User: How does a nanobody grip a mostly helical surface where greasy side chains lie beside charged ones? The target is a clathrin/coatomer adaptor adaptin-like N-terminal domain-containing protein from lamiids, possibly just one domain of it.

Target sequence: MSANEGTNDVKLATTRALYNALGFAQAKFSNDMERDYIMRVVCEATLSPDVKIRQAAFECLVMISSTYYEKLAPYI

Starting nanobody: QVQLVEYGGGSVQAGGYLRLSCVASGSIFSTLFSGWYRQAPGKERELVASIFNAGNTNYADSVKGRFTISRDNAKNTVYLQMNSLKPEDTAVYYCAAVVLSRGFGAYWGQGTQVTVSS

Computed backbone of the complex, before any changes:
């Protein structure tokens, strides 16, 4: 297997872990630096060549928009 | 459906400058994230600069102070001003965007070549 596939497996696991953690992330999402970092990671993951990573990242965006809508407004 | 097209690539001497633009067309309610990426021969594609709708920017360490990303939301256009160019900046440059339309979508341009000669 190429190193790129191993990196994608780690990136997919990280994105899925983020999805599971977003329900507990109110304090982090209220912090501007942490929120901006999370948004950057998620948006970059939607651009991944790996379809599973993209799907997980879009699920994160949907969850963020439904749970933290007021905090997402500056990005929309 | 959204389409991104890059303009402004070309060849320059080291120390020179170029300005890239990325024009988005299609049904777009909002653009959350725009980015410029680059891929040199034999290397993985890497983020060069990104900008959120709110104006927050991020840059790769190798380009900080030399490159500036900006956007004009009325024209759905994102720019990359590239100053003090170095041979190691030689790459295909791609624009990318994460948009909201009927749902979230992520899109890439076809890329534009930048070549910096020593």
């Amino acid at each position: 297997m190429s190193a790129n596939e191993g990196t994608n497996d780690v990136k997919l696991a990280t994105t899925r872990a983020l999805y599971n953690a977003l329900g507990f992330a109110q304090a982090k999402f209220s912090n501007d630096m942490e929120r901006d970092y999370i948004m950057r990671v998620v948006c970059e993951a939607t651009l991944s060549p790996d379809v599973k990573i993209r799907q997980a990242a879009f699920e994160c965006l949907v969850m963020i928009s439904s749970t933290y809508y007021e905090k997402l407004a500056p990005y929309i | 459906q959204v389409q991104l097209v890059e303009y402004g690539g070309g060849s320059v001497q080291a120390g020179g400058y170029l300005r890239l633009s990325c024009v988005a067309s299609g049904s777009i309610f909002s653009t959350l994230f725009s980015g410029w990426y680059r891929q040199a021969p034999g290397k993985e594609r890497e983020l060069v600069a990104s900008i959120f709708n709110a104006g927050n920017t991020n840059y790769a360490d190798s380009v900080k102070g030399r490159f500036t990303i900006s956007r004009d939301n009325a024209k759905n256009t994102v720019y990359l001003q590239m100053n003090s160019l170095k041979p190691e900046d030689t790459a295909v440059y791609y624009c990318a965007a994460v948009v909201l339309s009927r749902g979230f979508g992520a899109y890439w341009g076809q890329g534009t070549q930048v070549t910096v000669s020593s």

Reply: It has to bury nonpolar surface without stranding polar groups away from water. Here the target presents hydrophobic residues such as Met39, Leu47, Phe58 and Tyr75 alongside the charged Asp36 and Arg40. Every structure and binding outcome that follows is computed from modelled interfaces, not measured. Residues are numbered sequentially along each chain, without an antibody numbering scheme.

User: What do N53G and A54S do together in the nanobody's CDR2?

Reply: Predicted binding is improved, and this variant becomes the current lead. Asn53 lies against the target's Tyr75 and Ile76 and hydrogen-bonds to the Ile76 backbone, whereas Gly53 only grazes Pro74 and Tyr75. Ser54 keeps alanine's backbone hydrogen bond to Pro74. Meanwhile, the binder's Leu32 gains contact with the target's Met39, Cys43 and Leu61. That burial may outweigh the lost bond, though neither mutation can be credited alone.

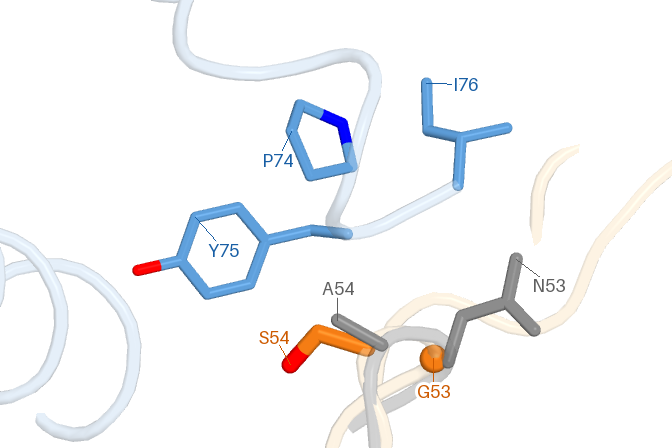
N53G and A54S beside the target's Pro74, Tyr75 and Ile76, with old side chains gray, new ones orange and target residues blue. These views use one predicted model apiece and draw its polar contacts as dashes; the text counts only contacts that most of the models share.

User: What about F104L, in CDR3?

Reply: It is predicted to diminish binding sharply. Phe104 rests against the target's Phe58, Leu61 and Ser65. Leucine no longer reaches Ser65, and the binder's Leu32 also loses Leu61. Leucine is hydrophobic too, so the ring's size and flat shape probably matter.

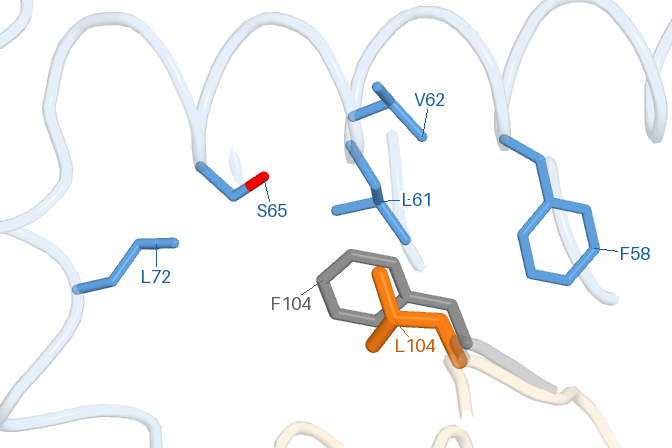
F104L with the target's Phe58, Leu61, Val62 and Ser65.

User: Suppose T31F in CDR1 is paired with N58Y in CDR2.

Reply: Predicted binding is essentially unchanged, so neither is kept. Thr31 skims the target's Tyr75, and phenylalanine only brushes Tyr75 and Ile76. Tyr58 meets the target's Arg40 as asparagine does, and the binder's framework Leu47 gains contact with that arginine. The added rings seem to find little to bury.

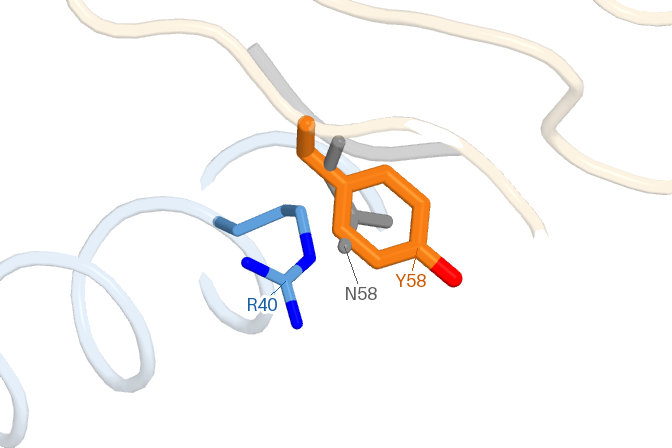
N58Y next to the target's Arg40.

User: And two tyrosines in CDR2, F52Y and N56Y?

Reply: The predicted effect is negative, and the pair is dropped. Phe52 touches the target's Asp36, Met39, Arg40 and Tyr75, but tyrosine retains only Arg40 and Tyr75. Tyr56 leans on Asp36 without asparagine's hydrogen bond. The binder's Ser30 and Ser54 gain interactions with Tyr75, but its Leu32 loses Met39, Cys43 and Leu61. The extra bulk may displace the binder from that nonpolar patch, with either mutation possibly responsible.

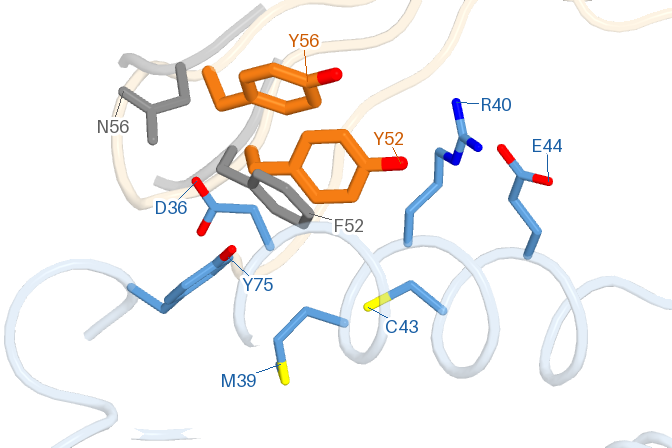
F52Y and N56Y among the target's Asp36, Met39, Arg40 and Tyr75.

User: How does N58Y fare alone?

Reply: It leaves predicted binding about the same and is not adopted. Again the binder's Tyr58 and Leu47 both touch the target's Arg40. An aromatic ring can stack against arginine, but that brings no evident advantage here. By comparison, T31F also looks roughly neutral in the earlier pair.

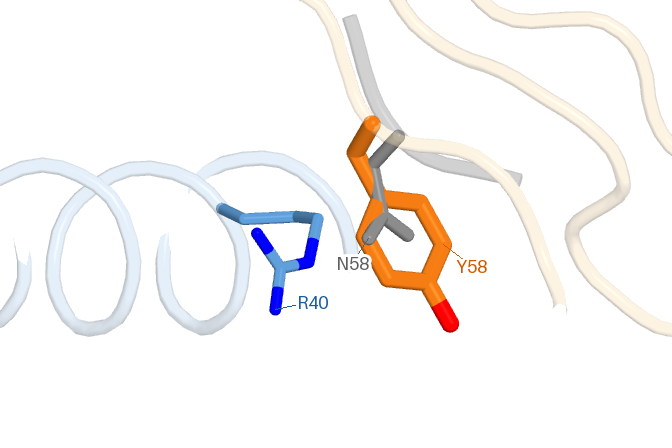
N58Y on its own, beside the target's Arg40.

User: What happens with F33S in CDR1 and L100Y in CDR3?

Reply: Predicted binding is reduced, so the current lead stands. Phe33 covers the target's Cys43 and Leu47, while serine reaches only Cys43. Leu100 touches the target's Ile76, but tyrosine finds no lasting partner. The binder's Phe52 also loses Asp36, and its Trp108 loses a hydrogen bond to the target's Leu47 backbone. Both mutations give up hydrophobic contact, so either could explain the decline.

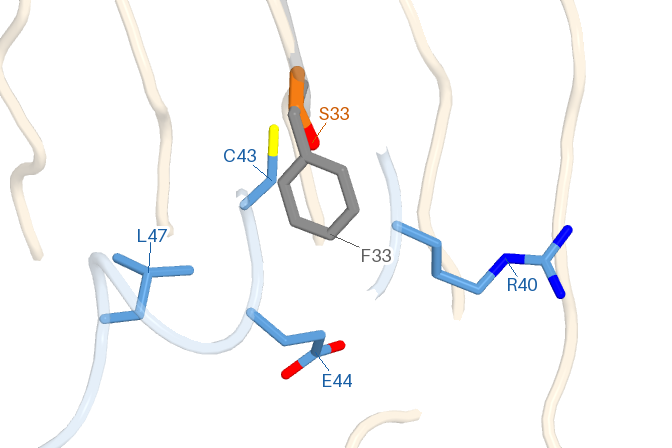
F33S near the target's Cys43 and Leu47.

User: How about L32P in CDR1 with F104D in CDR3?

Reply: The predicted effect is strongly negative, and both are discarded. In the current lead, Leu32 touches the target's Met39, Cys43, Leu61 and Tyr75, and Phe104 meets Phe58, Leu61 and Ser65. The variant has no reliably modelled position on the target, so its contacts are unknown. Proline could distort CDR1, and aspartate would bring a charge to a greasy surface, but their effects cannot be separated.

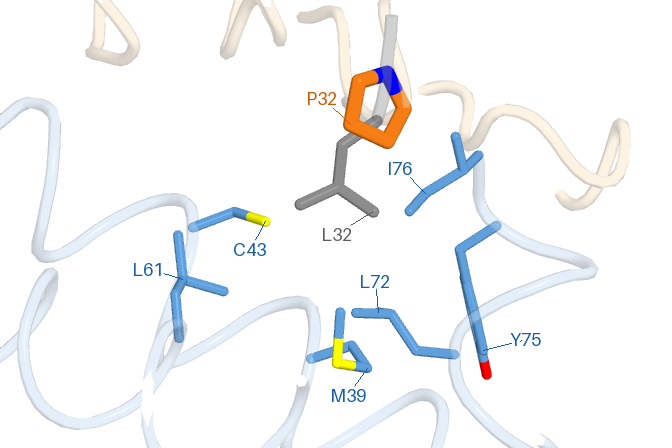
L32P, with the variant laid onto the earlier design's pose, near the target's Met39, Cys43, Leu61 and Tyr75.

User: What do L100N and A106P do within CDR3?

Reply: Together they are predicted to diminish binding greatly, and they are not kept. Beforehand, Leu100 touches the target's Ile76, and Ala106 sits against Thr46 and Leu47. Afterward, the binder's placement is too uncertain to interpret. Asparagine removes a nonpolar side chain and proline restricts the backbone, so either might unsettle the loop.

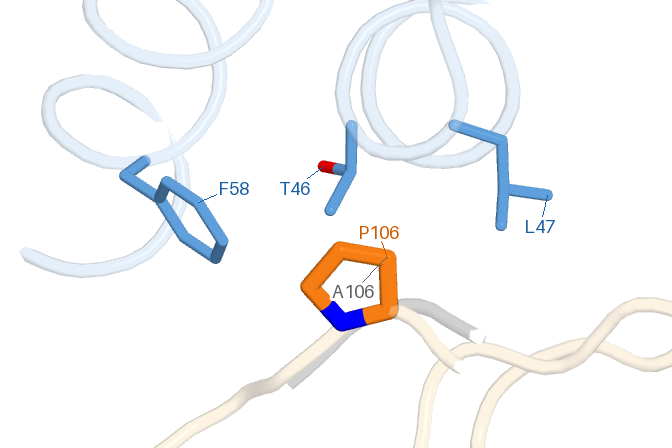
A106P beside the target's Thr46, Leu47 and Phe58.

User: What does L32I do in CDR1?

Reply: It is predicted to boost binding, and it joins N53G and A54S in the current lead. Leu32 sits against the target's Met39, Cys43, Leu61 and Tyr75, yet isoleucine makes only light contact with Met39, Cys43 and Tyr75. The contacts therefore do not explain the gain. Branching closer to the backbone might suit the loop's shape, but that is conjecture.

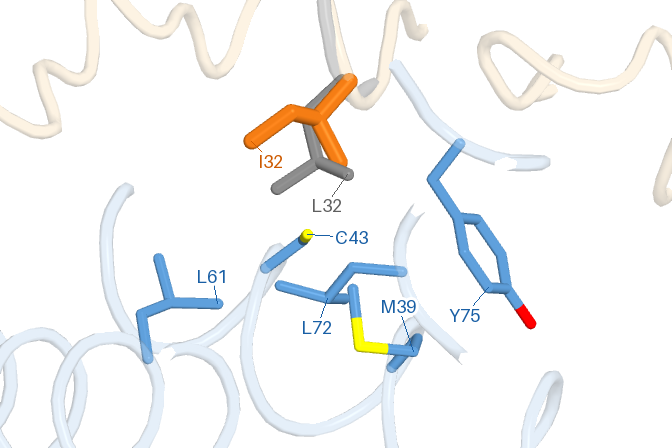
L32I among the target's Met39, Cys43, Leu61 and Tyr75.

User: And F104V in CDR3?

Reply: Predicted binding is greatly reduced, so phenylalanine stays. Its ring now spans the target's Phe58, Leu61, Val62 and Ser65, while valine reaches only Phe58. The binder's Tyr37 also loses a hydrogen bond to Glu44, and its Phe52 loses Asp36. Valine appears too short to cover this patch.

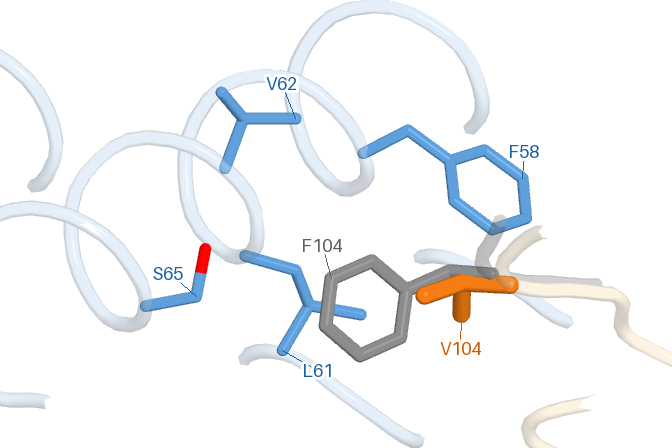
F104V facing the target's Phe58, Leu61, Val62 and Ser65.

User: What about A96V, at the base of CDR3?

Reply: The predicted effect is heavily negative, and alanine is retained. Ala96 touches the target's Leu47, as do the binder's Phe33, Tyr37, Val98, Ala106 and Trp108. With valine, no dependable bound arrangement emerges. This closely surrounded spot plausibly has no room for the extra methyl groups.

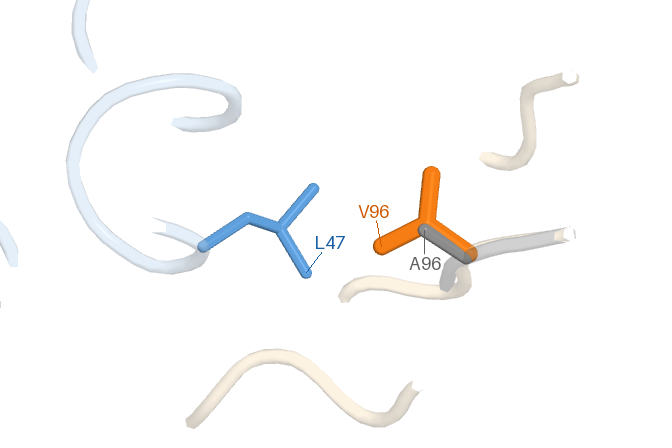
A96V, with the variant laid onto the earlier design's pose, beside the target's Leu47.

User: How does F104L behave with Ile32 in place?

Reply: Predicted binding is again much reduced, leaving the current lead as it is. Leucine keeps the target's Phe58 and Leu61 but gives up Val62 and Ser65, and the binder's Tyr37 loses its hydrogen bond to Glu44. Seeing this in both backgrounds strengthens the inference that the patch needs phenylalanine's breadth.

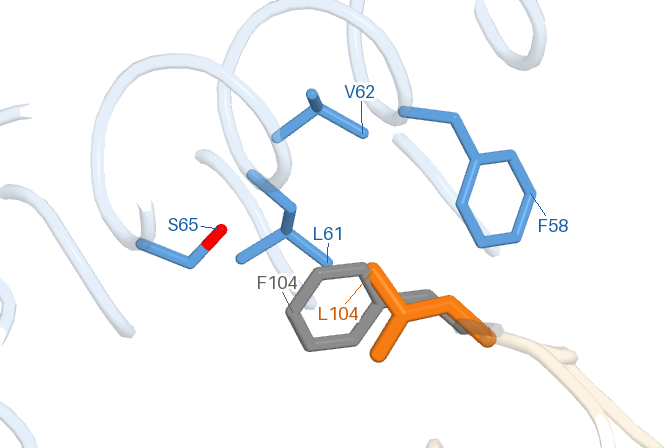
F104L against the target's Phe58, Leu61, Val62 and Ser65.

User: What follows from S54V in CDR2?

Reply: This mutation is predicted to diminish binding markedly and is set aside. Valine still touches the target's Pro74, but serine's backbone-to-backbone hydrogen bond with it disappears. The binder's Tyr37 loses its bond to Glu44, and its Asn58 loses Arg40. Since alanine and serine both allow the Pro74 bond, a branched side chain probably pushes the backbones out of alignment.

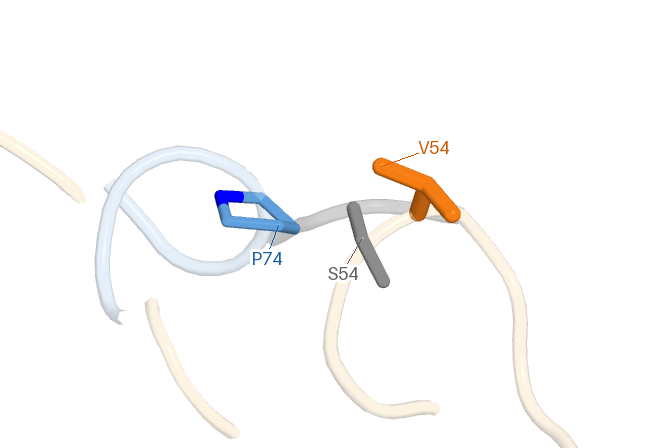
S54V next to the target's Pro74.

User: And F52L, in the same loop?

Reply: The predicted effect is positive, and the mutation enters the current lead. Like phenylalanine, leucine touches the target's Asp36, Met39, Arg40 and Tyr75. The binder's Ile32 now settles against Cys43 and Tyr75, and its Ser30 hydrogen-bonds to the Tyr75 backbone. Hydrogen bonds are lost from the binder's Tyr37, Asn56 and Trp108 to the target's Glu44, Asp36 and Leu47 backbone, respectively. The smaller side chain may let CDR1 fit more closely, outweighing those losses.

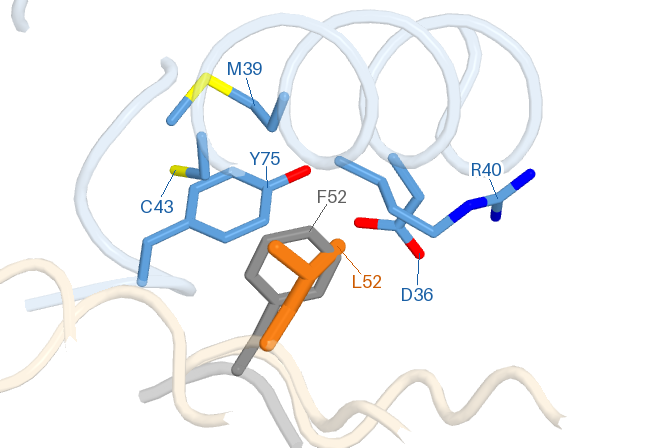
F52L among the target's Asp36, Met39, Arg40 and Tyr75.

User: What does F29I do in CDR1?

Reply: Predicted binding is practically unchanged, and the mutation is not carried forward. Phe29 touches the target's Ile76, whereas isoleucine makes no persistent contact, and the binder's Ser30 loses its bond to the Tyr75 backbone. These interactions seem dispensable, so that bond alone is unlikely to explain the predicted benefit of F52L.

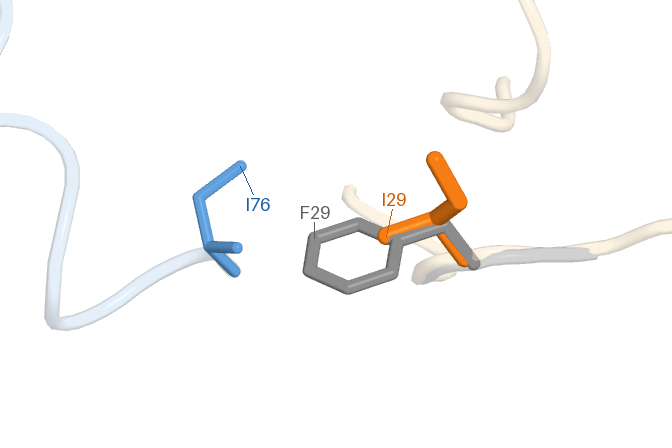
F29I near the target's Ile76.

User: What about G53T in CDR2?

Reply: Predicted binding is reduced, and glycine stays. Threonine presses against the target's Pro74 and Tyr75, which glycine only grazes. However, the binder's Ser54 loses both its contact and its backbone hydrogen bond with Pro74, and its Ser30 loses Ile76. The original Asn53 is compatible with that bond, so threonine's branching may be the difficulty.

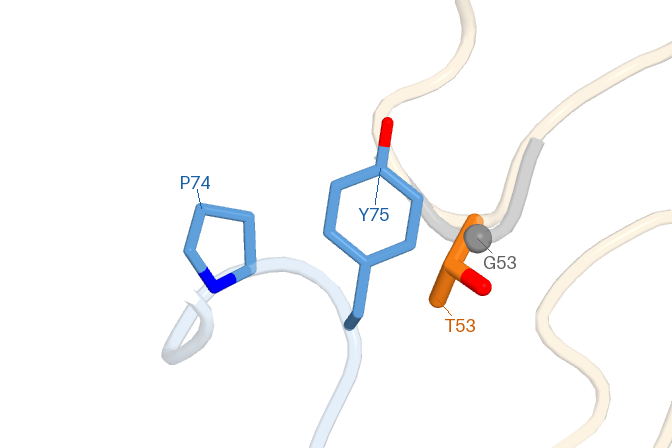
G53T beside the target's Pro74 and Tyr75.

User: Which design comes out best overall?

Reply: The one carrying L32I, F52L, N53G and A54S. Its predicted binding is greatly improved over the start, and its interface is modelled with confidence.

Final nanobody: QVQLVEYGGGSVQAGGYLRLSCVASGSIFSTIFSGWYRQAPGKERELVASILGSGNTNYADSVKGRFTISRDNAKNTVYLQMNSLKPEDTAVYYCAAVVLSRGFGAYWGQGTQVTVSS

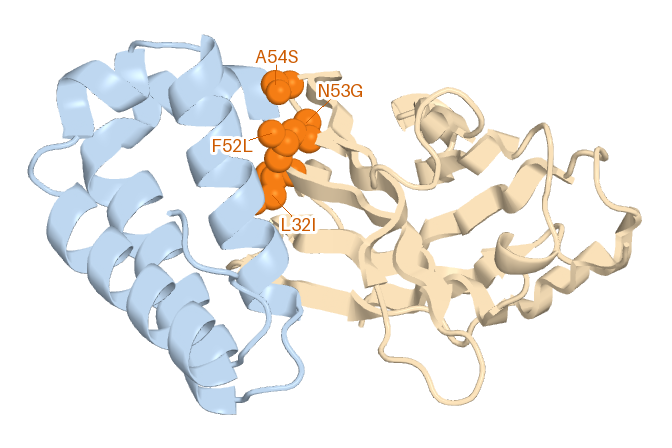
The whole final complex, with the target pale blue, the binder pale orange and side chains that differ from the start as orange spheres.

User: So what does this target want from a binder?

Reply: The predictions favor hydrophobic side chains of well-matched size. The clearest preference is for the binder's Phe104 over the target's Phe58, Leu61 and Ser65. The target's Leu47 is surrounded by the binder's Phe33, Tyr37, Val98, Trp108 and the small Ala96 and Ala106. Medium aliphatic residues suit binder positions 32 and 52, with isoleucine against Cys43, Leu61 and Tyr75, and leucine against Asp36, Met39, Arg40 and Tyr75.

In CDR2, the predictions favor the compact Gly53 and Ser54, with serine hydrogen-bonding to the target's Asp36 and, backbone to backbone, to Pro74. Binder positions 29, 31 and 58 tolerate the mutations tried without clear gain.

They argue against shrinking Phe104, enlarging Ala96, or placing threonine at 53 or valine at 54. The prolines, Asp104, Ser33, the replacements for Leu100 and the tyrosines at 52 and 56 also look unfavorable, though that evidence comes only from paired mutations.